Side-chain replacements in an antibody Fv against a bacterial ACT domain

A phenylalanine on a surface loop is the most distinctive residue of this site, which also offers a tyrosine and a mix of aspartates and arginines. The target is an acetolactate synthase small subunit-like ACT domain-containing protein from unclassified Acidobacteriota. All structures and binding outcomes here are computed, and none comes from an experiment.

Target sequence: MHGIAIYFFNIPGAMMRVLNCFTRRGLIIQAVWCAPLGDRHRATVLVEAKAITVEQIVRELKSTVGVDSVQVLEKPQAEQLTQSHAEVTNGTNGSTVVKLSGPAEENRYLLEWLGAK

Starting Fv: VH: QVQLQESGPGLVKPSQTLSLTCTVSAYSITSGYYWNWIRQHPGKGLEWIGYILADGVINYNPSLKSRVTISRDTSKNQFSLKLSSVTAADTAVYYCARLSTLTKNDSWGQGTTLTVSS VL: DIQMTQSPSSLSASVGDRVTITCRASQNIYKVLAWYQQKPGKVPKPLIYSASKLQSGVPSRFSGSGSGTDFTLTISSLQPEDVATYFCHQALKKPYTFGAGTKLELK

Predicted structure:
């Protein structure tokens, strides 16, 4: 199981080109997290693949139009991705509290993007 | 309002290492965007040196990569530039900036002049 | 690398004139382009983002247009305070690059 973080400009077709680097190899994308990060988007893709296949994907991603940088996550970070879930509870005064469990960085980027709106 | 301020020496001798620090206020450098160093030579245009992303990913201009190091101190909300083996050709005004080409959130420091002189 | 070619390199115009400055990218940069205004001894001031959108506090006489490779900055009626050097900047592909600038002067 590998996690791959991709920083890209969300120009026309960029997200589809990013995902196609995985799917054209017949890989099943296990999960995707994607949110704005300033004037970029950060996508984290979780896949099951051989290390050599991941290296090929990273090289292709780095040459993909719109992609700024690519990082393969360390194994502990990738394992955190497999345990993501949401818990919904009642807060005080009738509010709803949503607790996100899982990768802290991906959740932080999503929360910042929502707060910027 | 986000504010950026450069600090460092105004004068450095040839072959030494330039060290500059950018202090950012009113926005955490780990919350988003990318944090850049840019320089402007006397009578010339602007040259991008490199950046550090909010999550710590660093990229450099290939023309300077062998001599440049960008780092950060998140506890002080600062990011820094080191440029080794300086020569007179490195004399410039150095800016730190939160560049944001697709949003309104583009913001620059005031710049600091570095002179490389014997 | 993506080269950013500005023209003209310098230009003189009278108060009230319509001024047009162009920027050409050596390859498609979509709308990932910004314009900056720089006065002597000052830091570049952000003017336009995303090729055509005004930064906060920028007078409405400024406008930007274009996508792909050809971009234009327009001042609809030149004012004395618009005397500056103008730079375009692309951030699609590293290394990020700037145009050489267009120096605008009053006649």

Numbering runs sequentially along each chain. Binder residues are marked VH or VL, and unmarked residues belong to the target. Each trial starts from the baseline, meaning the best design so far.

1. VH Y34W replaces a CDR-H1 tyrosine that rests against target Arg40. Predicted affinity is much higher, and this becomes the baseline. The tryptophan keeps Arg40, reaches Tyr7 and Leu37, and hydrogen bonds to Asp68. Nearby, VH Ser100 and VH Leu102 pick up Asp39, while VH Val57 trades Tyr7 for Gln71. The larger ring probably covers strand surface that tyrosine cannot span.

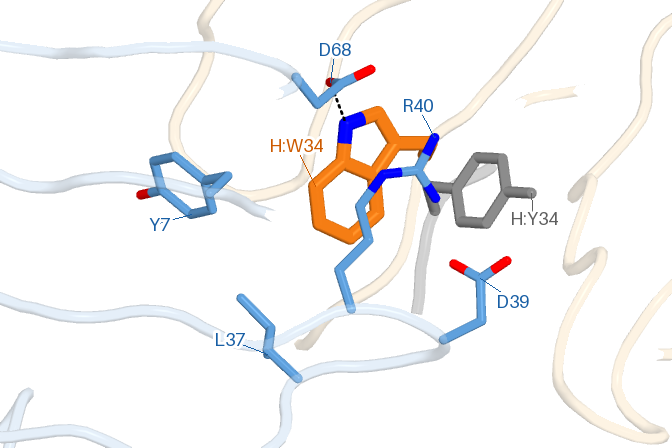
VH Y34W, with the old side chain in gray, the new one in orange, and target Tyr7, Leu37, Asp39, Arg40 and Asp68 in blue. Only one of the repeated predictions is pictured each time, with dashes for its possible hydrogen bonds; the description keeps to bonds found in a majority of the models.

2. VH S31G removes a CDR-H1 side chain that only grazes Leu37, Arg108, Tyr109 and Glu112. The prediction is essentially unchanged, so the baseline stands. Glycine still brushes Arg108 and Glu112, and the serine seems to contribute little.

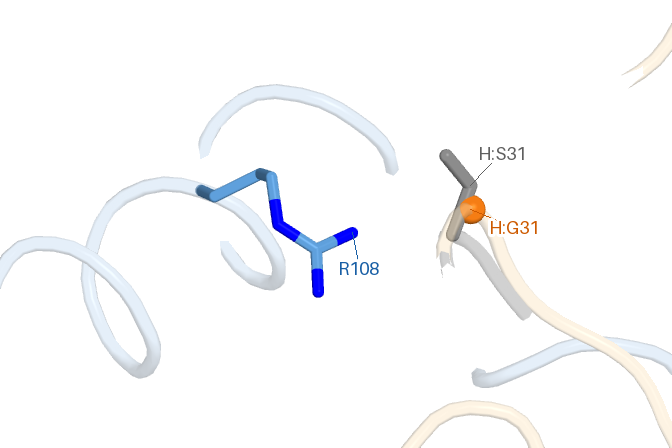
VH S31G beside target Arg108.

3. VL L92A shortens a CDR-L3 leucine in light contact with Phe9, Ile11 and Gly66. It comes out behind in the prediction, and leucine stays. The alanine forms a backbone hydrogen bond with Gly66, VL Ala91 meets Phe9, and VL Tyr30 exchanges Pro12 for Arg17. These contacts do not readily explain the loss, though leucine may help shield this hydrophobic patch.

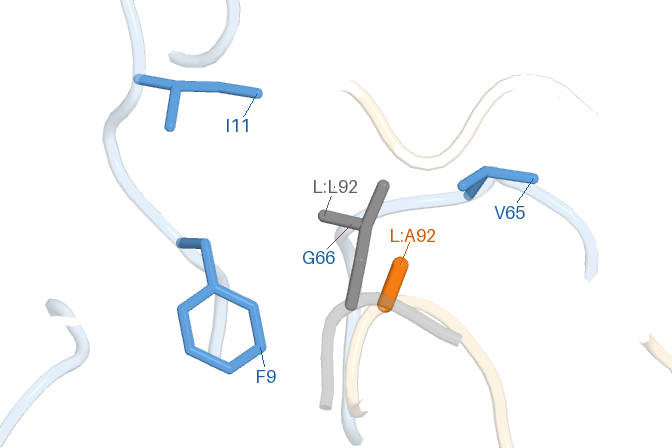
VL L92A with target Phe9, Ile11, Val65 and Gly66.

4. VH S100V puts a branched, nonpolar side chain where a CDR-H3 serine sits against Asp39. Predicted affinity is much lower, and the replacement is dropped. Valine loses Asp39 and only skims Leu37. A small polar residue likely fits better beside the carboxylate.

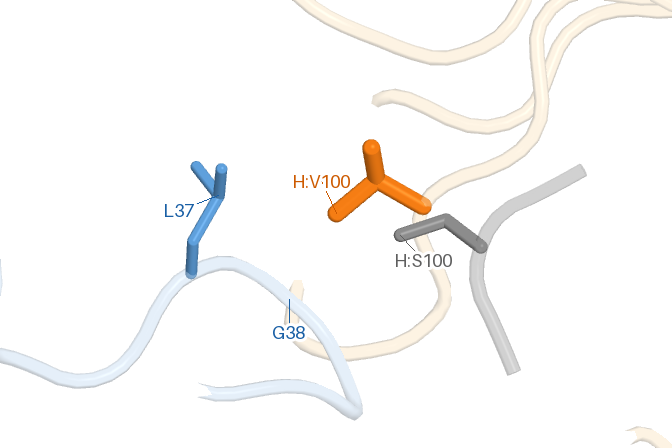
VH S100V near target Leu37 and Gly38, with the old binder overlaid on the new pose.

5. VH K104P comes together with VL Y96Q. The CDR-H3 lysine has no stable target contact, while the CDR-L3 tyrosine hydrogen bonds to Arg40 and Asp68. The pair comes out ahead in the prediction, and both join the baseline. Proline also makes no lasting contact, glutamine hardly reaches Arg40, and VL Leu92 now settles against Phe9. Proline might stiffen its loop, or the smaller glutamine might let the interface close, but neither can be credited alone.

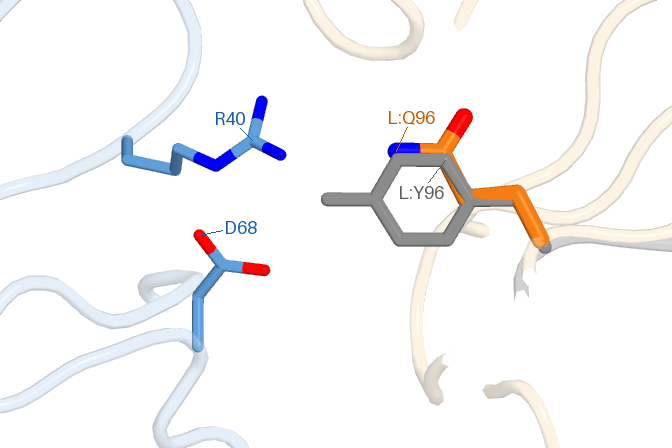
VL Y96Q with target Arg40 and Asp68.

6. VH T101A and VL L92M alter a CDR-H3 threonine with a backbone hydrogen bond to Asp39 and the leucine lying on Phe9. Predicted affinity is lower, so neither is kept. Alanine preserves the backbone bond, while methionine leaves Phe9 for Ile11 and Val65. Losing leucine's shape is a plausible cause, consistent with trial 3, although the threonine may matter too.

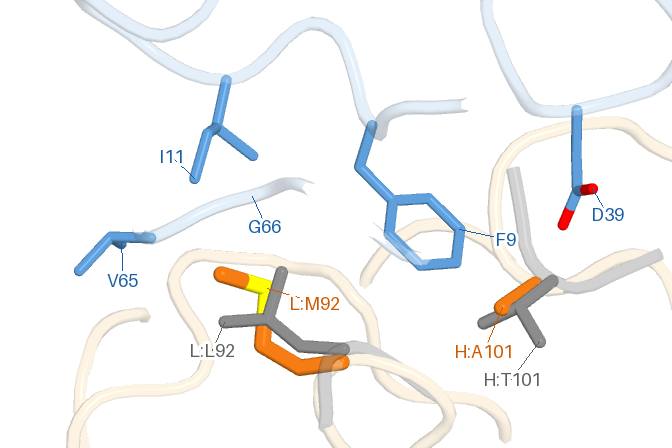
VL L92M and VH T101A with target Phe9, Ile11, Asp39, Val65 and Gly66.

7. VH D55S takes the charge off a CDR-H2 aspartate that leans on Tyr7 and hydrogen bonds to it. The two designs are about level in the prediction, and aspartate remains. Serine hydrogen bonds to Tyr7 and Gln71, suggesting that a small polar group is enough in this baseline.

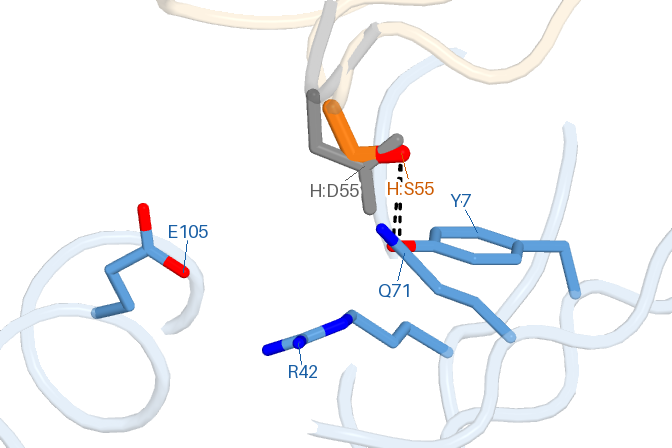
VH D55S among target Tyr7, Arg42, Gln71 and Glu105.

8. VH W34E swaps in an acid for the tryptophan that covers Tyr7, Leu37 and Arg40 and bonds to Asp68. The variant falls behind in the prediction and is set aside. Glutamate forms a salt bridge with Arg40 but sits near the like charge of Asp39. The ion pair apparently cannot make up for that repulsion and the lost packing.

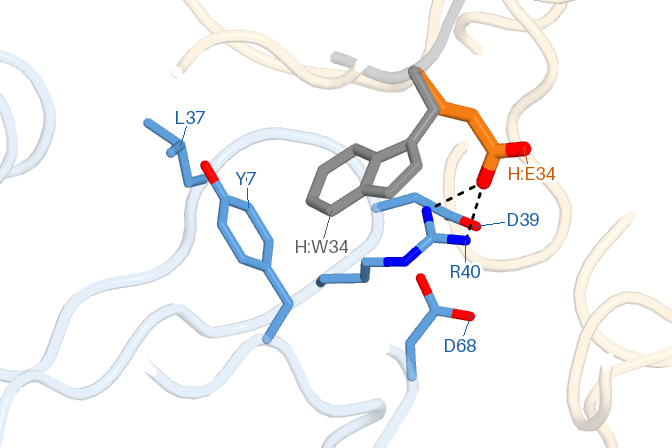
VH W34E with target Tyr7, Leu37, Asp39, Arg40 and Asp68.

9. VH L53N puts a polar amide in place of a CDR-H2 leucine that presses on Tyr7. Predicted affinity is higher, making this the new baseline. Asparagine scarcely contacts Tyr7, but VH Val57 returns to that ring and VH Asp55 gains a salt bridge to Arg42. Removing the leucine may give these neighbors room to engage.

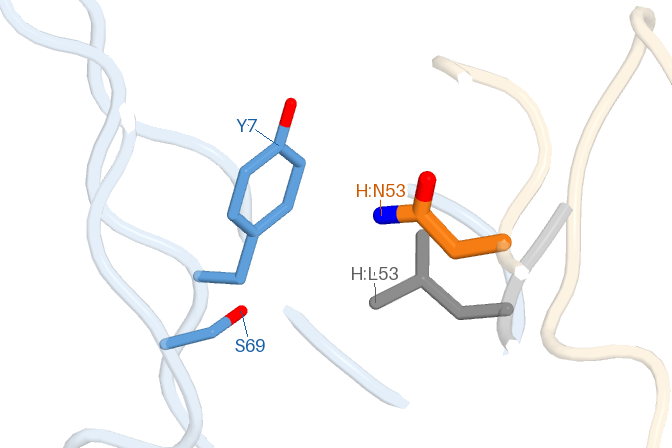
VH L53N beside target Tyr7 and Ser69.

10. VH L102V trims a CDR-H3 leucine that touches Phe9 and Asp39 and has a backbone hydrogen bond to the latter. Predicted affinity holds about steady, and leucine is retained. Valine keeps the packing but loses the bond, while VH Ser31 gains a backbone hydrogen bond to Arg108. Either aliphatic side chain seems adequate.

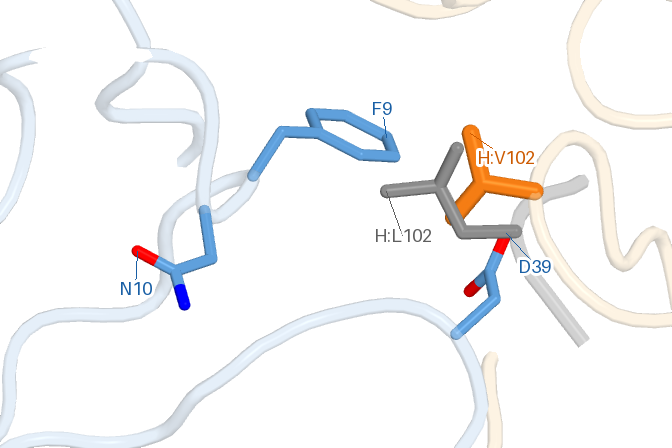
VH L102V with target Phe9, Asn10 and Asp39.

11. VH D55I and VH T103Y replace the aspartate engaging Tyr7 and Arg42 and a CDR-H3 threonine resting on Asp39. Together they come out far behind in the prediction and are discarded. Isoleucine lies against Tyr7 and Glu105 without the hydrogen bond or salt bridge, and the new tyrosine still contacts Asp39. The cost could come from a nonpolar group among charges, from extra bulk in CDR-H3, or from both.

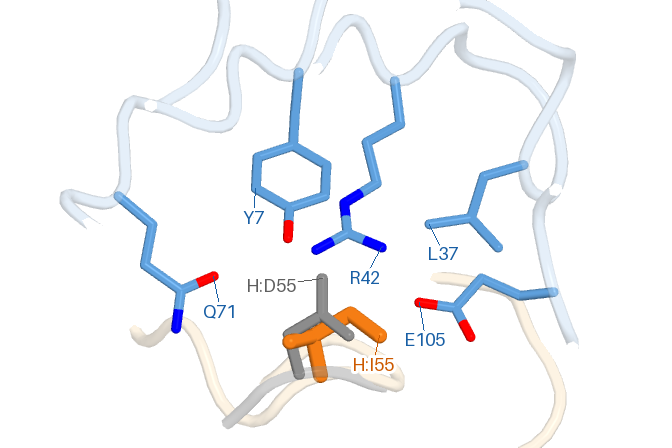
VH D55I with target Tyr7, Leu37, Arg42, Gln71 and Glu105.

12. VH Y51R changes a CDR-H2 tyrosine that sits on Asp68 and hydrogen bonds to it, while VH D55E lengthens the acid at Tyr7 and Arg42. Predicted affinity is far lower, leaving the baseline in place. Arginine pairs with Asp68 but approaches the positive Arg40. Glutamate keeps the aspartate's partners and bonds to Tyr109, though it lies close to Glu105. VH Trp34 leaves Tyr7 and Leu37 for Ser69, and VH Val57 loses Tyr7. Repulsion and disturbed packing probably contribute, with the share of each replacement unknown.

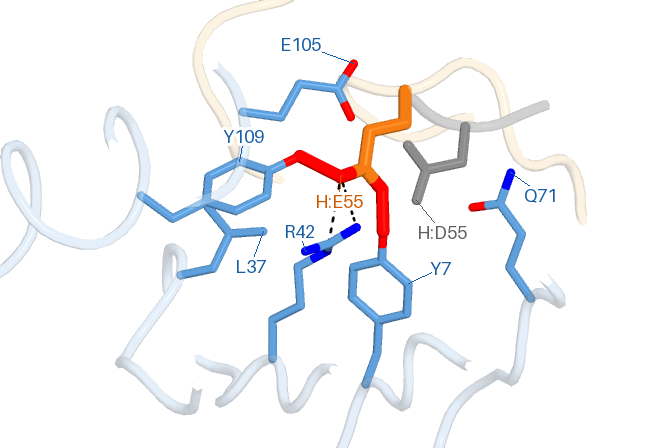
VH D55E with target Tyr7, Arg42, Glu105 and Tyr109.

13. VH Y33F removes the hydroxyl from a CDR-H1 tyrosine lying over Gly38. The prediction shows no real difference, and tyrosine stays. Phenylalanine makes the same contact, so the ring appears sufficient.

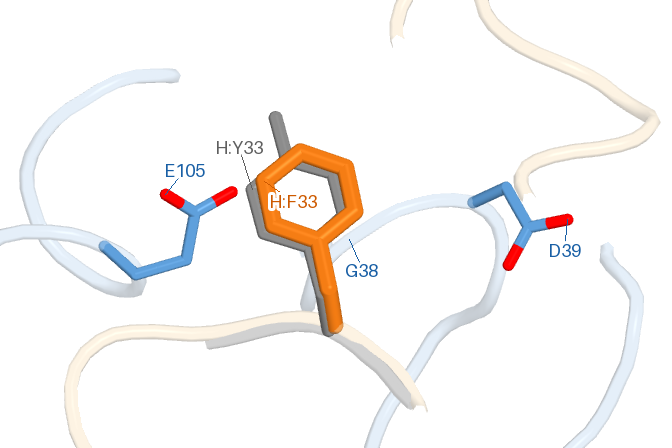
VH Y33F near target Gly38, Asp39 and Glu105.

14. VH Y51L and VH L99F change the tyrosine bonded to Asp68 and a CDR-H3 leucine that just reaches Asp39. This design lands far behind in the prediction and is not carried forward. It has no reliably modelled binding position, so contacts cannot explain the result. Leucine lacks the hydroxyl for Asp68, but the phenylalanine could also be responsible.

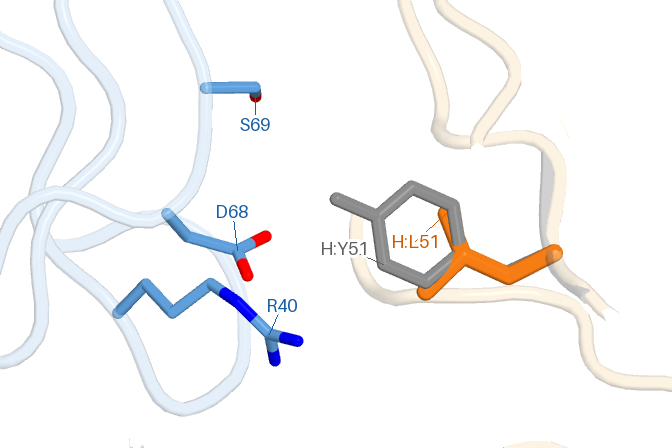
VH Y51L, overlaid on the earlier design's pose, with target Arg40, Asp68 and Ser69.

15. VH Y27R and VH Y51R place arginines at a CDR-H1 tyrosine with no persistent target contact and at the tyrosine on Asp68. Predicted affinity is much lower, and the baseline holds. VH Arg27 makes no stable contact, while VH Arg51 again bridges to Asp68 close to Arg40. VH Trp34 loses Leu37, VH Val57 loses Tyr7, and VH Asp55 nears Glu105. The resemblance to trial 12 points toward VH Arg51, although it is never tested alone.

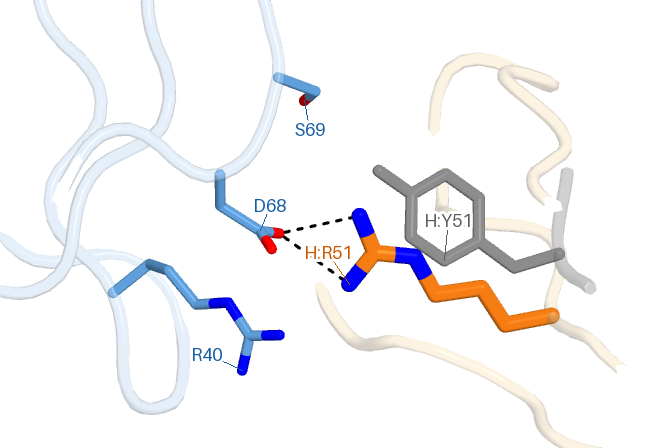
VH Y51R with target Arg40, Asp68 and Ser69.

The best design overall is the one from trial 9, carrying VH Y34W, VH L53N, VH K104P and VL Y96Q. Its predicted affinity is much higher than that of the starting Fv, and its interface is modelled with confidence.

Final Fv: VH: QVQLQESGPGLVKPSQTLSLTCTVSAYSITSGYWWNWIRQHPGKGLEWIGYINADGVINYNPSLKSRVTISRDTSKNQFSLKLSSVTAADTAVYYCARLSTLTPNDSWGQGTTLTVSS VL: DIQMTQSPSSLSASVGDRVTITCRASQNIYKVLAWYQQKPGKVPKPLIYSASKLQSGVPSRFSGSGSGTDFTLTISSLQPEDVATYFCHQALKKPQTFGAGTKLELK

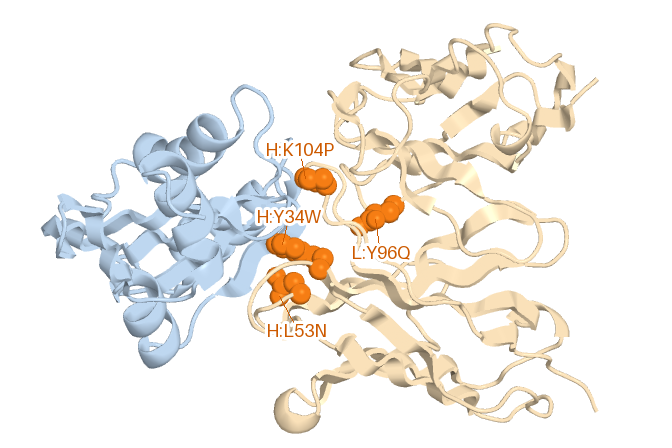
The final complex, with the target in pale blue, the binder in pale orange, and side chains that differ from the start as orange spheres.

Against this target, the predictions favor a large aromatic at VH position 34, where tryptophan spans Tyr7, Leu37 and Arg40. Asp68 is held by VH Tyr51 and VL Lys94. Around Tyr7, they favor asparagine over leucine at VH 53 and a small hydrogen-bonding residue at VH 55, with VH Val57 packing alongside. The loop at Gly38 and Asp39 suits an aromatic ring at VH 33, serine at VH 100 and backbone hydrogen bonds from CDR-H3. Phe9 takes aliphatic partners in VH Leu102, VL Val32, VL Ala91 and VL Leu92, while VL Tyr30 covers Ile11, Pro12 and Val65.

The predictions argue against valine at VH 100, shortening VL Leu92 and, on the evidence of paired replacements only, giving up VH Tyr51. They also suggest caution with new charges near Asp39, Arg40 and Asp68, where a salt bridge to one residue can leave the side chain beside a like charge.